# Fitting a nanobody to a helical DNA-binding protein

This site posed a mixed chemical problem: its helices and loops set hydrophobic side chains beside charged ones, so a binder had to cover the former without stranding the latter. The target was a DNA-binding protein from Oscillospiraceae, possibly just one domain of it. All structures and binding effects were computed from modelled interfaces, not measured.

Target: MKDRIFAEYPDVVSAKELQTMLHIGRNTAYSLLKSGAVSNIRIGKKYIIPKASVEEFLRLRTASKSGTMEPSDEAAESPERSK

Starting nanobody: QVQLQESGGGLVQAGGSLTLSCAVSGLTELPLDMGWFRQAPGKEREFVAAIDWVFDTTYYTDSVKGRFTISRDNAKNTVFLQMNSLKPEDTAVYYCAANTRNERLYYGSESAYDYWGQGTQVTVSS

Predicted starting complex, target first:
């Protein structure tokens, strides 16, 4: 069983592929790159983005949701759905 | 210098509605998360709602679910808290908070947020 999200993507992805992988807009993607929230190397006008950086970003976001319980201790519920 | 400015607080009768706004200035990039906390007199500050700015996922404390809605302005670093069906127990100073760090965080924890507003008073009379 594969345990790797984004297995179909290359080890280095473009800013456009980042947008597709995360289902985010261009402004959000470039903000993540400029801030370093998704680790990358900028060479001229291009961003060199290791796929592992995108995976780590998601891991941190997922860990944030699964860490300390929400203020509600009964399997916290969001407006859209229970997780 | 990053600054968060809450507005929209005030006095409202029970059952009424109020919209809080929080404008973020001084940030060169988008925040990762925005949240609302509140502190009633003599109580600890508690989590109310949060939005994941990257994915637009929202979270609420149980006591406000169905009554409060967190949202954001697509064009600005502004977050809103629409408060409906207000109760006297919703009376508190409401604080806006922002997380800009790519670190592990727990949405309901104050330590997850690195910038805070000064707060706006919401008073719900019975």
């Amino acid at each position: 069983m594969k345990d790797r999200i984004f297995a179909e993507y290359p080890d280095v992805v473009s800013a456009k592929e980042l947008q597709t992988m995360l289902h985010i807009g261009r402004n959000t993607a470039y903000s993540l790159l400029k801030s370093g929230a998704v680790s990358n190397i900028r060479i001229g006008k291009k961003y060199i983005i290791p796929k592992a950086s995108v995976e780590e970003f998601l891991r941190l976001r997922t860990a944030s949701k699964s860490g300390t319980m929400e203020p509600s201790d009964e399997a916290a519920e969001s407006p859209e759905r229970s997780k | 210098q990053v600054q968060l400015q809450e507005s929209g607080g005030g006095l409202v009768q029970a059952g009424g509605s109020l919209t809080l706004s929080c404008a973020v200035s001084g940030l060169t990039e988008l925040p990762l998360d925005m949240g609302w906390f509140r502190q009633a007199p003599g109580k600890e500050r508690e989590f109310v709602a949060a939005i994941d700015w990257v994915f637009d996922t929202t979270y609420y404390t149980d006591s406000v679910k169905g009554r409060f809605t967190i949202s954001r302005d697509n064009a600005k670093n502004t977050v809103f808290l629409q408060m409906n069906s207000l109760k006297p127990e919703d009376t508190a100073v409401y604080y806006c908070a922002a997380n800009t760090r790519n670190e592990r965080l727990y949405y309901g924890s104050e330590s997850a947020y690195d910038y805070w507003g000064q707060g706006t008073q919401v008073t719900v009379s019975s």

Numbering runs sequentially along each chain, not by an antibody scheme. Edits always refer to the binder, and the working design means the best so far.

## 1. D52->N and Y59->R

In CDR2, D52 formed a salt bridge with target R61, and Y59 hydrogen-bonded to and lay against target K65. Predicted binding was far worse than the starting design's. No reliable pose emerged. Removing an acid and adding a base plausibly suited neither positive partner.

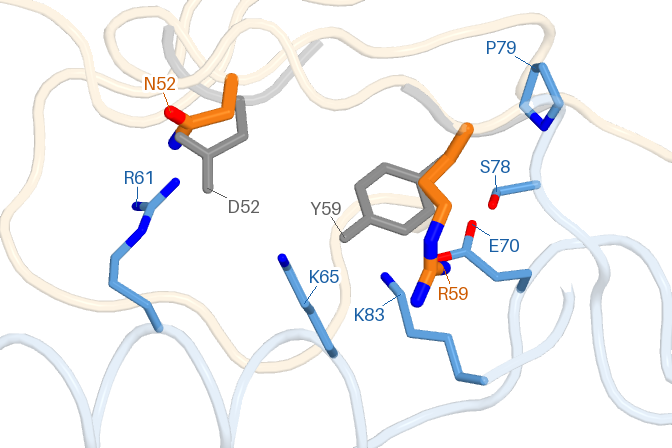
D52->N and Y59->R near target R61 and K65, with old side chains gray, new ones orange and target residues blue. In every panel, a dashed line is a polar contact in that particular model; some don't hold up in repeat predictions, and the text doesn't count them.

## 2. D33->S and N102->S

D33 in CDR1 also paired with target R61, while N102 in CDR3 touched target A37 and hydrogen-bonded to its backbone. There was reason to expect much weaker binding. The complex could not be modelled confidently; serine lacks aspartate's charge and asparagine's reach, and either loss may have mattered.

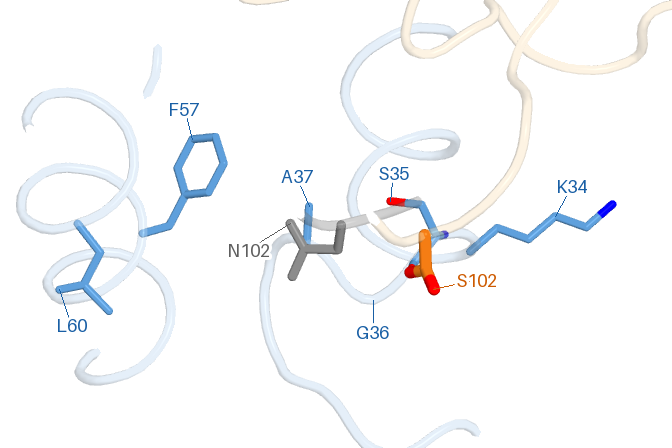
N102->S near target A37, F57 and L60.

## 3. T58->S and Y59->I

In CDR2, T58 had no steady contact, whereas Y59 engaged target K65. The predicted affinity trailed the working design's by far. The pose became uncertain, perhaps because isoleucine offers neither tyrosine's ring nor its hydroxyl.

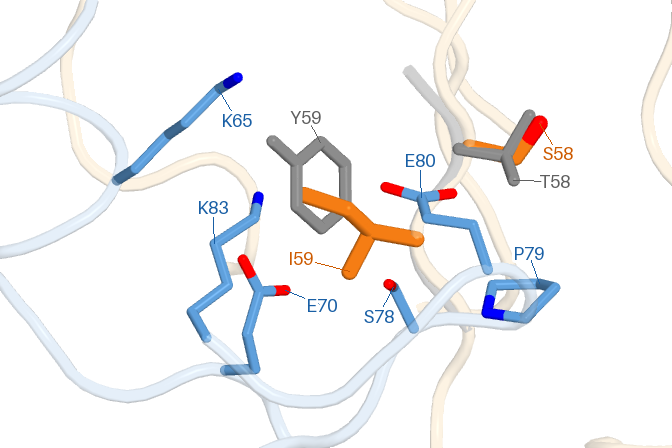
T58->S and Y59->I near target K65 and E70.

## 4. L105->M, Y106->N and G108->K

In CDR3, L105 made a backbone hydrogen bond with target S64, Y106 rested on target G67, and G108 had no regular partner. The modelled variant bound about as well as the working design, which was retained. M105 and N106 only grazed the target and K108 stayed free, suggesting the old contacts contributed little.

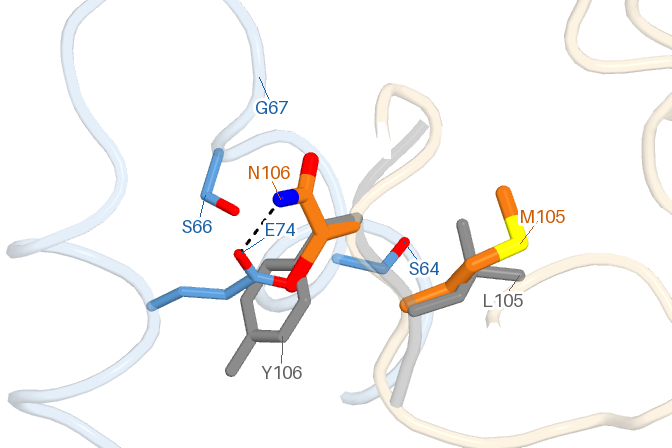
L105->M and Y106->N near target S64, S66 and G67.

## 5. N102->V and E103->R

N102 held the backbone of target A37, and its neighbour E103 brushed target S64. This variant was predicted to bind more strongly and became the working design.

In a shifted pose, V102 packed against target A37, F57 and L60, its backbone hydrogen-bonding to R61. R103 lay against target L60, and binder R104 gained a backbone-to-backbone bond with it. Better hydrophobic coverage and backbone pairing probably outweighed lost hydrogen bonds to target S31 and a lost contact with L58, though neither edit was tested alone.

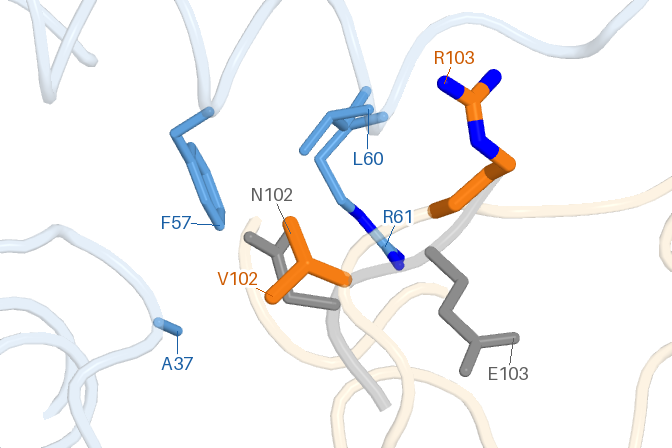
N102->V and E103->R near target A37, F57, L60 and R61.

## 6. W53->L and T57->L

In CDR2, W53 had no lasting contact and T57 barely reached target S78. Computed affinity was higher, and both edits were carried forward. Neither leucine touched the target consistently, but the pose moved: binder E29 regained its hydrogen bond to target S31, while binder L30 stopped packing there. Any benefit was presumably indirect.

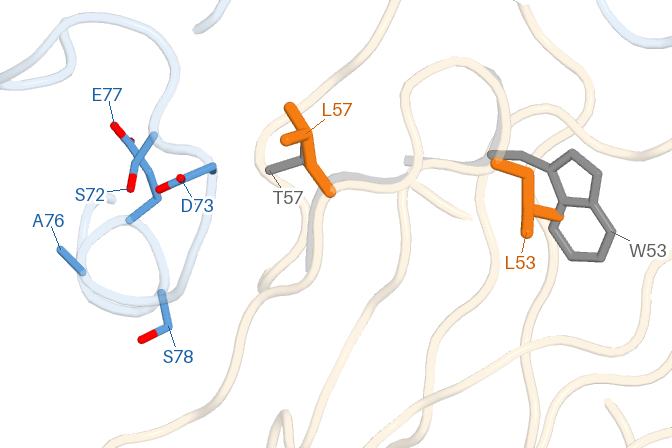
W53->L and T57->L near target E77 and S78.

## 7. R104->W and Y107->M

R104 paired its backbone with target L60 and leaned on target R61 despite their like charges; Y107, also in CDR3, now had no steady partner. The prediction was far worse than for the working design. No dependable pose was found, possibly because tryptophan crowded the backbone pairing.

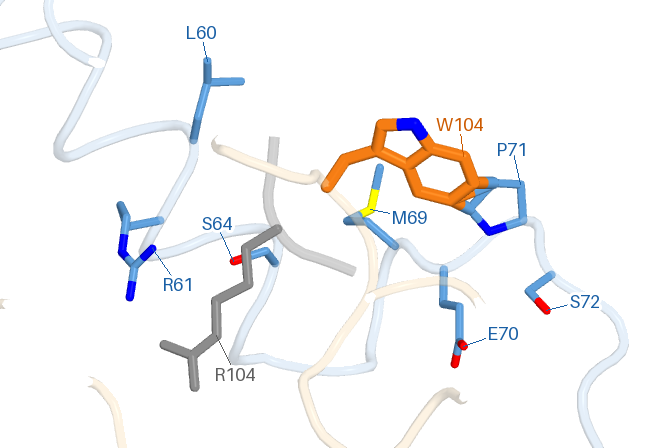
R104->W near target L60 and R61.

## 8. F55->Y and R104->I

F55 in CDR2 sat against target L22, I24 and F57, and R104 against target L60 and R61. Binding was expected to be much weaker. The model gave no convincing placement. A hydroxyl may be costly among those hydrophobic residues, although I104 could also have been responsible.

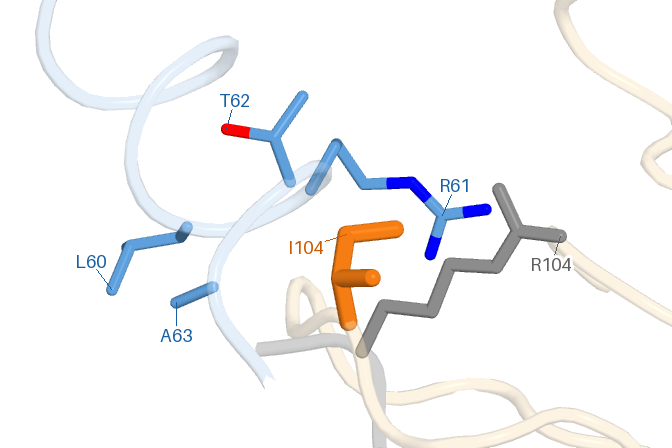
R104->I near target L60, R61 and A63.

## 9. E29->K, L32->F and G108->S

In CDR1, E29 hydrogen-bonded to target S31 and touched K34 and S35, while binder L32 contacted target R61. G108 remained unengaged. Predicted affinity fell far below the working design's. With no trustworthy pose, repulsion between K29 and target K34 was only one possible cause.

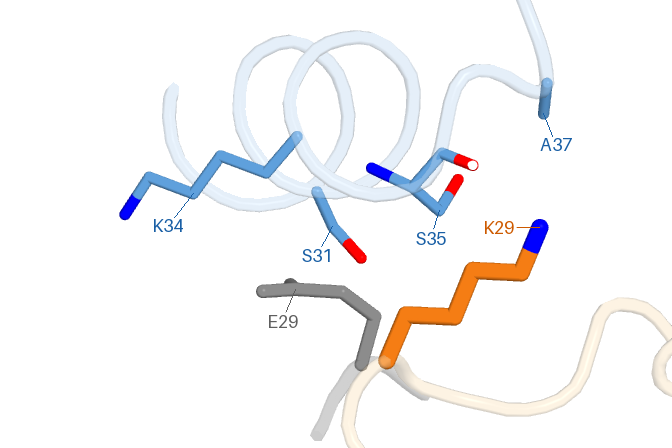
E29->K near target S31, K34 and S35.

## 10. D33->Q and Y106->T

D33 retained its salt bridge to target R61, whereas Y106 no longer had a steady contact. As modelled, this variant was a much weaker binder. Its placement was unresolved. Since position 106 had already tolerated asparagine, the missing charge at 33 was the likelier cause.

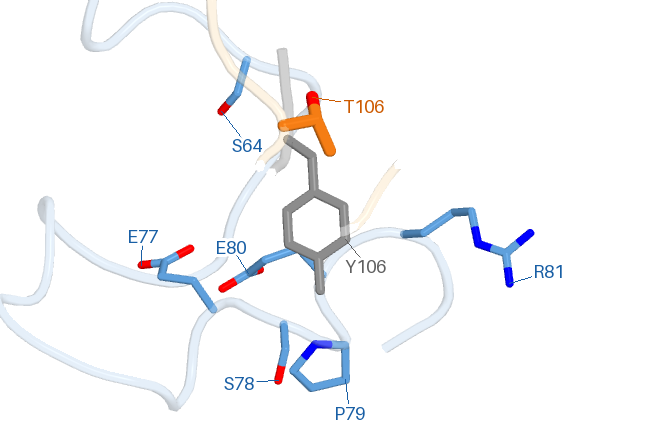
Y106->T near target S64, E77 and S78.

## 11. L57->V, Y59->R and Y107->N

None of these three residues touched the target consistently at this stage. The variant was predicted to bind far less strongly than the working design. The pose shifted, R59 skimmed target K65, and binder R103 left target L60, although binder L30 regained a backbone bond to target S31. Reduced CDR3 packing may have contributed, but hardly explained so large a drop.

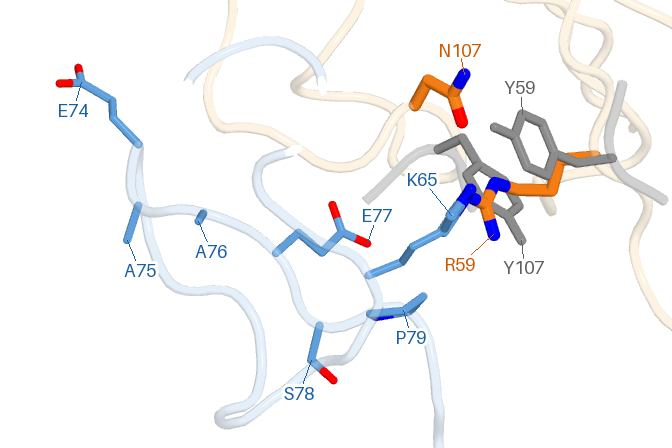
Y59->R and Y107->N near target K65 and E74.

## 12. Y59->V and N99->E

Y59 lacked a regular partner, and N99 in CDR3 only brushed target R61. Computed affinity was far lower. No credible pose formed, despite the acid added near R61. The contacts did not explain this; Y59 may have supported the binder's own shape.

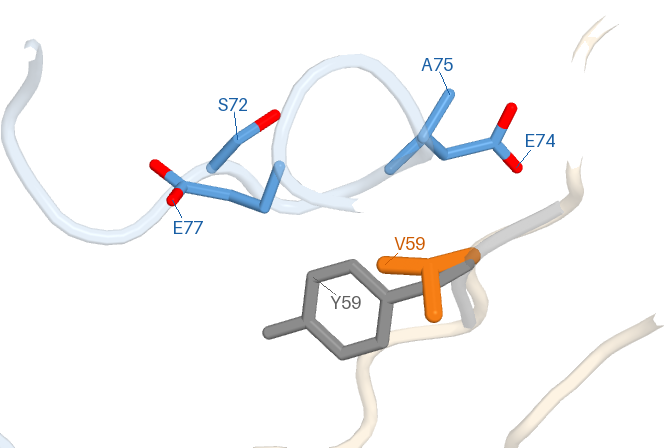
Y59->V near target S72, E74 and A75.

## 13. R104->V and Y107->R

R104 contacted target L60 and R61, while Y107 had no steady contact. The prediction was roughly equivalent, so the working design stayed.

V104 preserved both the backbone bond and the packing, showing arginine was dispensable there in the model. R107 put positive charge near target R61, and the shifted pose added contacts with target M69 and S72. Gains and costs may have cancelled.

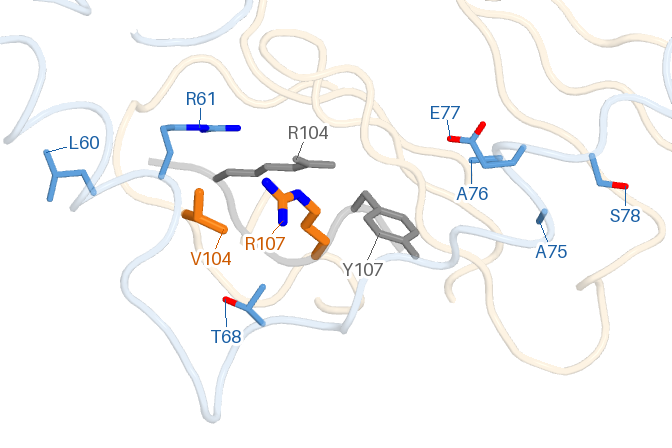
R104->V and Y107->R near target L60 and R61.

## 14. P31->I, Y106->D and S111->R

P31 in CDR1, and Y106 and S111 in CDR3, all lacked stable contacts. There was reason to expect stronger binding, and this variant became the working design.

Of the new residues, only D106 reached the target, grazing S66. The pose shifted so that binder L30 packed against target S31, L32 and S35, while E29 lost its contacts. Replacing proline may have let CDR1 settle differently, but no variant isolated that edit.

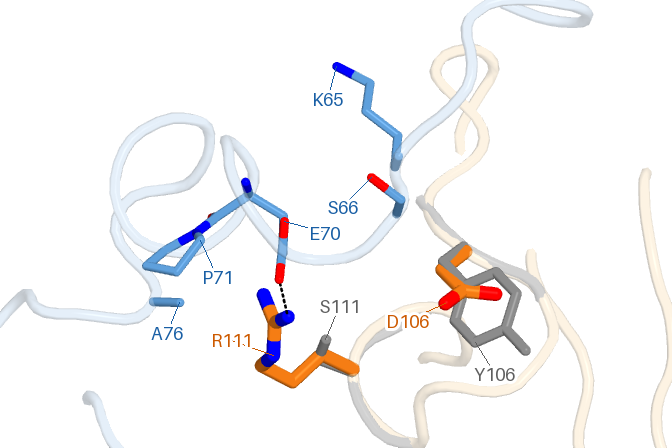
Y106->D and S111->R near target K65, S66 and E70.

## 15. L32->T and D33->Q

Binder L32 lightly touched target L32 and R61, and D33 still paired with R61. Predicted affinity trailed the working design's by a wide margin. No well-defined pose remained, again consistent with a need for the acid at 33.

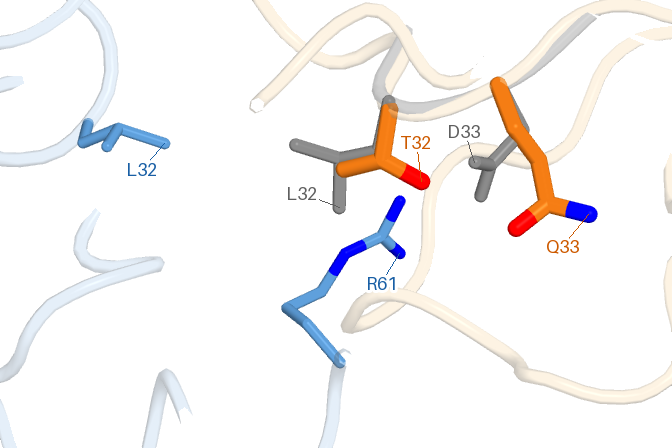
L32->T and D33->Q near target L32 and R61.

## 16. L32->F and R103->Y

Binder L32 made only light contacts; R103 packed against target L60, close to the like charge of target R59. The modelled variant was a weaker binder and was not kept. In a shifted pose, F32 met target A37, and Y103 met target L60, A63 and M69. These added contacts did not explain the decline, though two aromatic rings may have disturbed the fit.

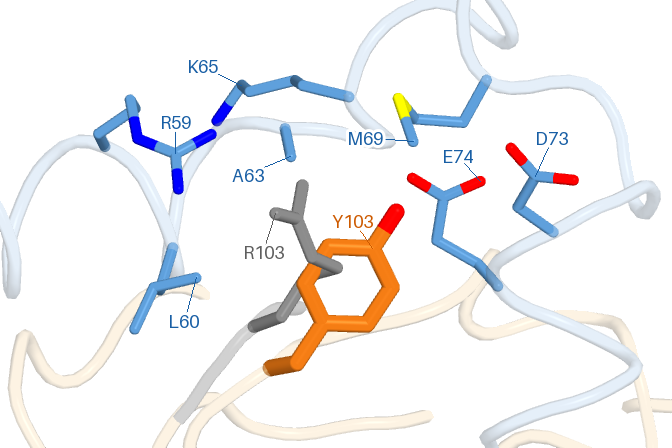
R103->Y near target R59, L60, A63 and M69.

## The resulting design and the site's preferences

Variant 14 was the best overall, combining P31->I, W53->L, T57->L, N102->V, E103->R, Y106->D and S111->R. Its modelled interface was confident, and its predicted binding far exceeded the starting design's.

Final nanobody: QVQLQESGGGLVQAGGSLTLSCAVSGLTELILDMGWFRQAPGKEREFVAAIDLVFDLTYYTDSVKGRFTISRDNAKNTVFLQMNSLKPEDTAVYYCAANTRVRRLDYGSERAYDYWGQGTQVTVSS

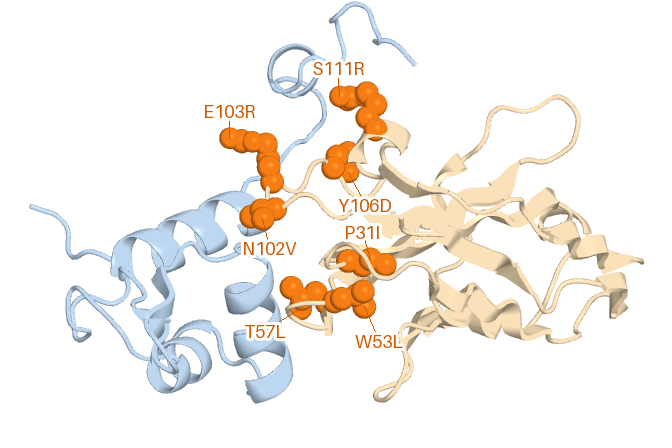
The final complex, with the target pale blue, the binder pale orange and side chains differing from the start as orange spheres.

The predictions favored acids at binder positions 33 and 52, both pairing with target R61. They also favored hydrophobic side chains around that pairing: L30 on target S31, L32 and S35; V54 on target L32 and F57; F55 on target L22, I24 and F57; and V102 on target A37, F57 and L60. Binder R103 added packing on target L60. Position 104 supplied backbone pairing with L60 and accepted arginine or valine, while variants carrying tryptophan or isoleucine there fared poorly.

The predictions argued against neutralizing either acid, adding a hydroxyl at 55, or replacing binder L32 or Y59, even though Y59 ended without a steady contact. Every such change came with other edits, so these cautions remain inferences.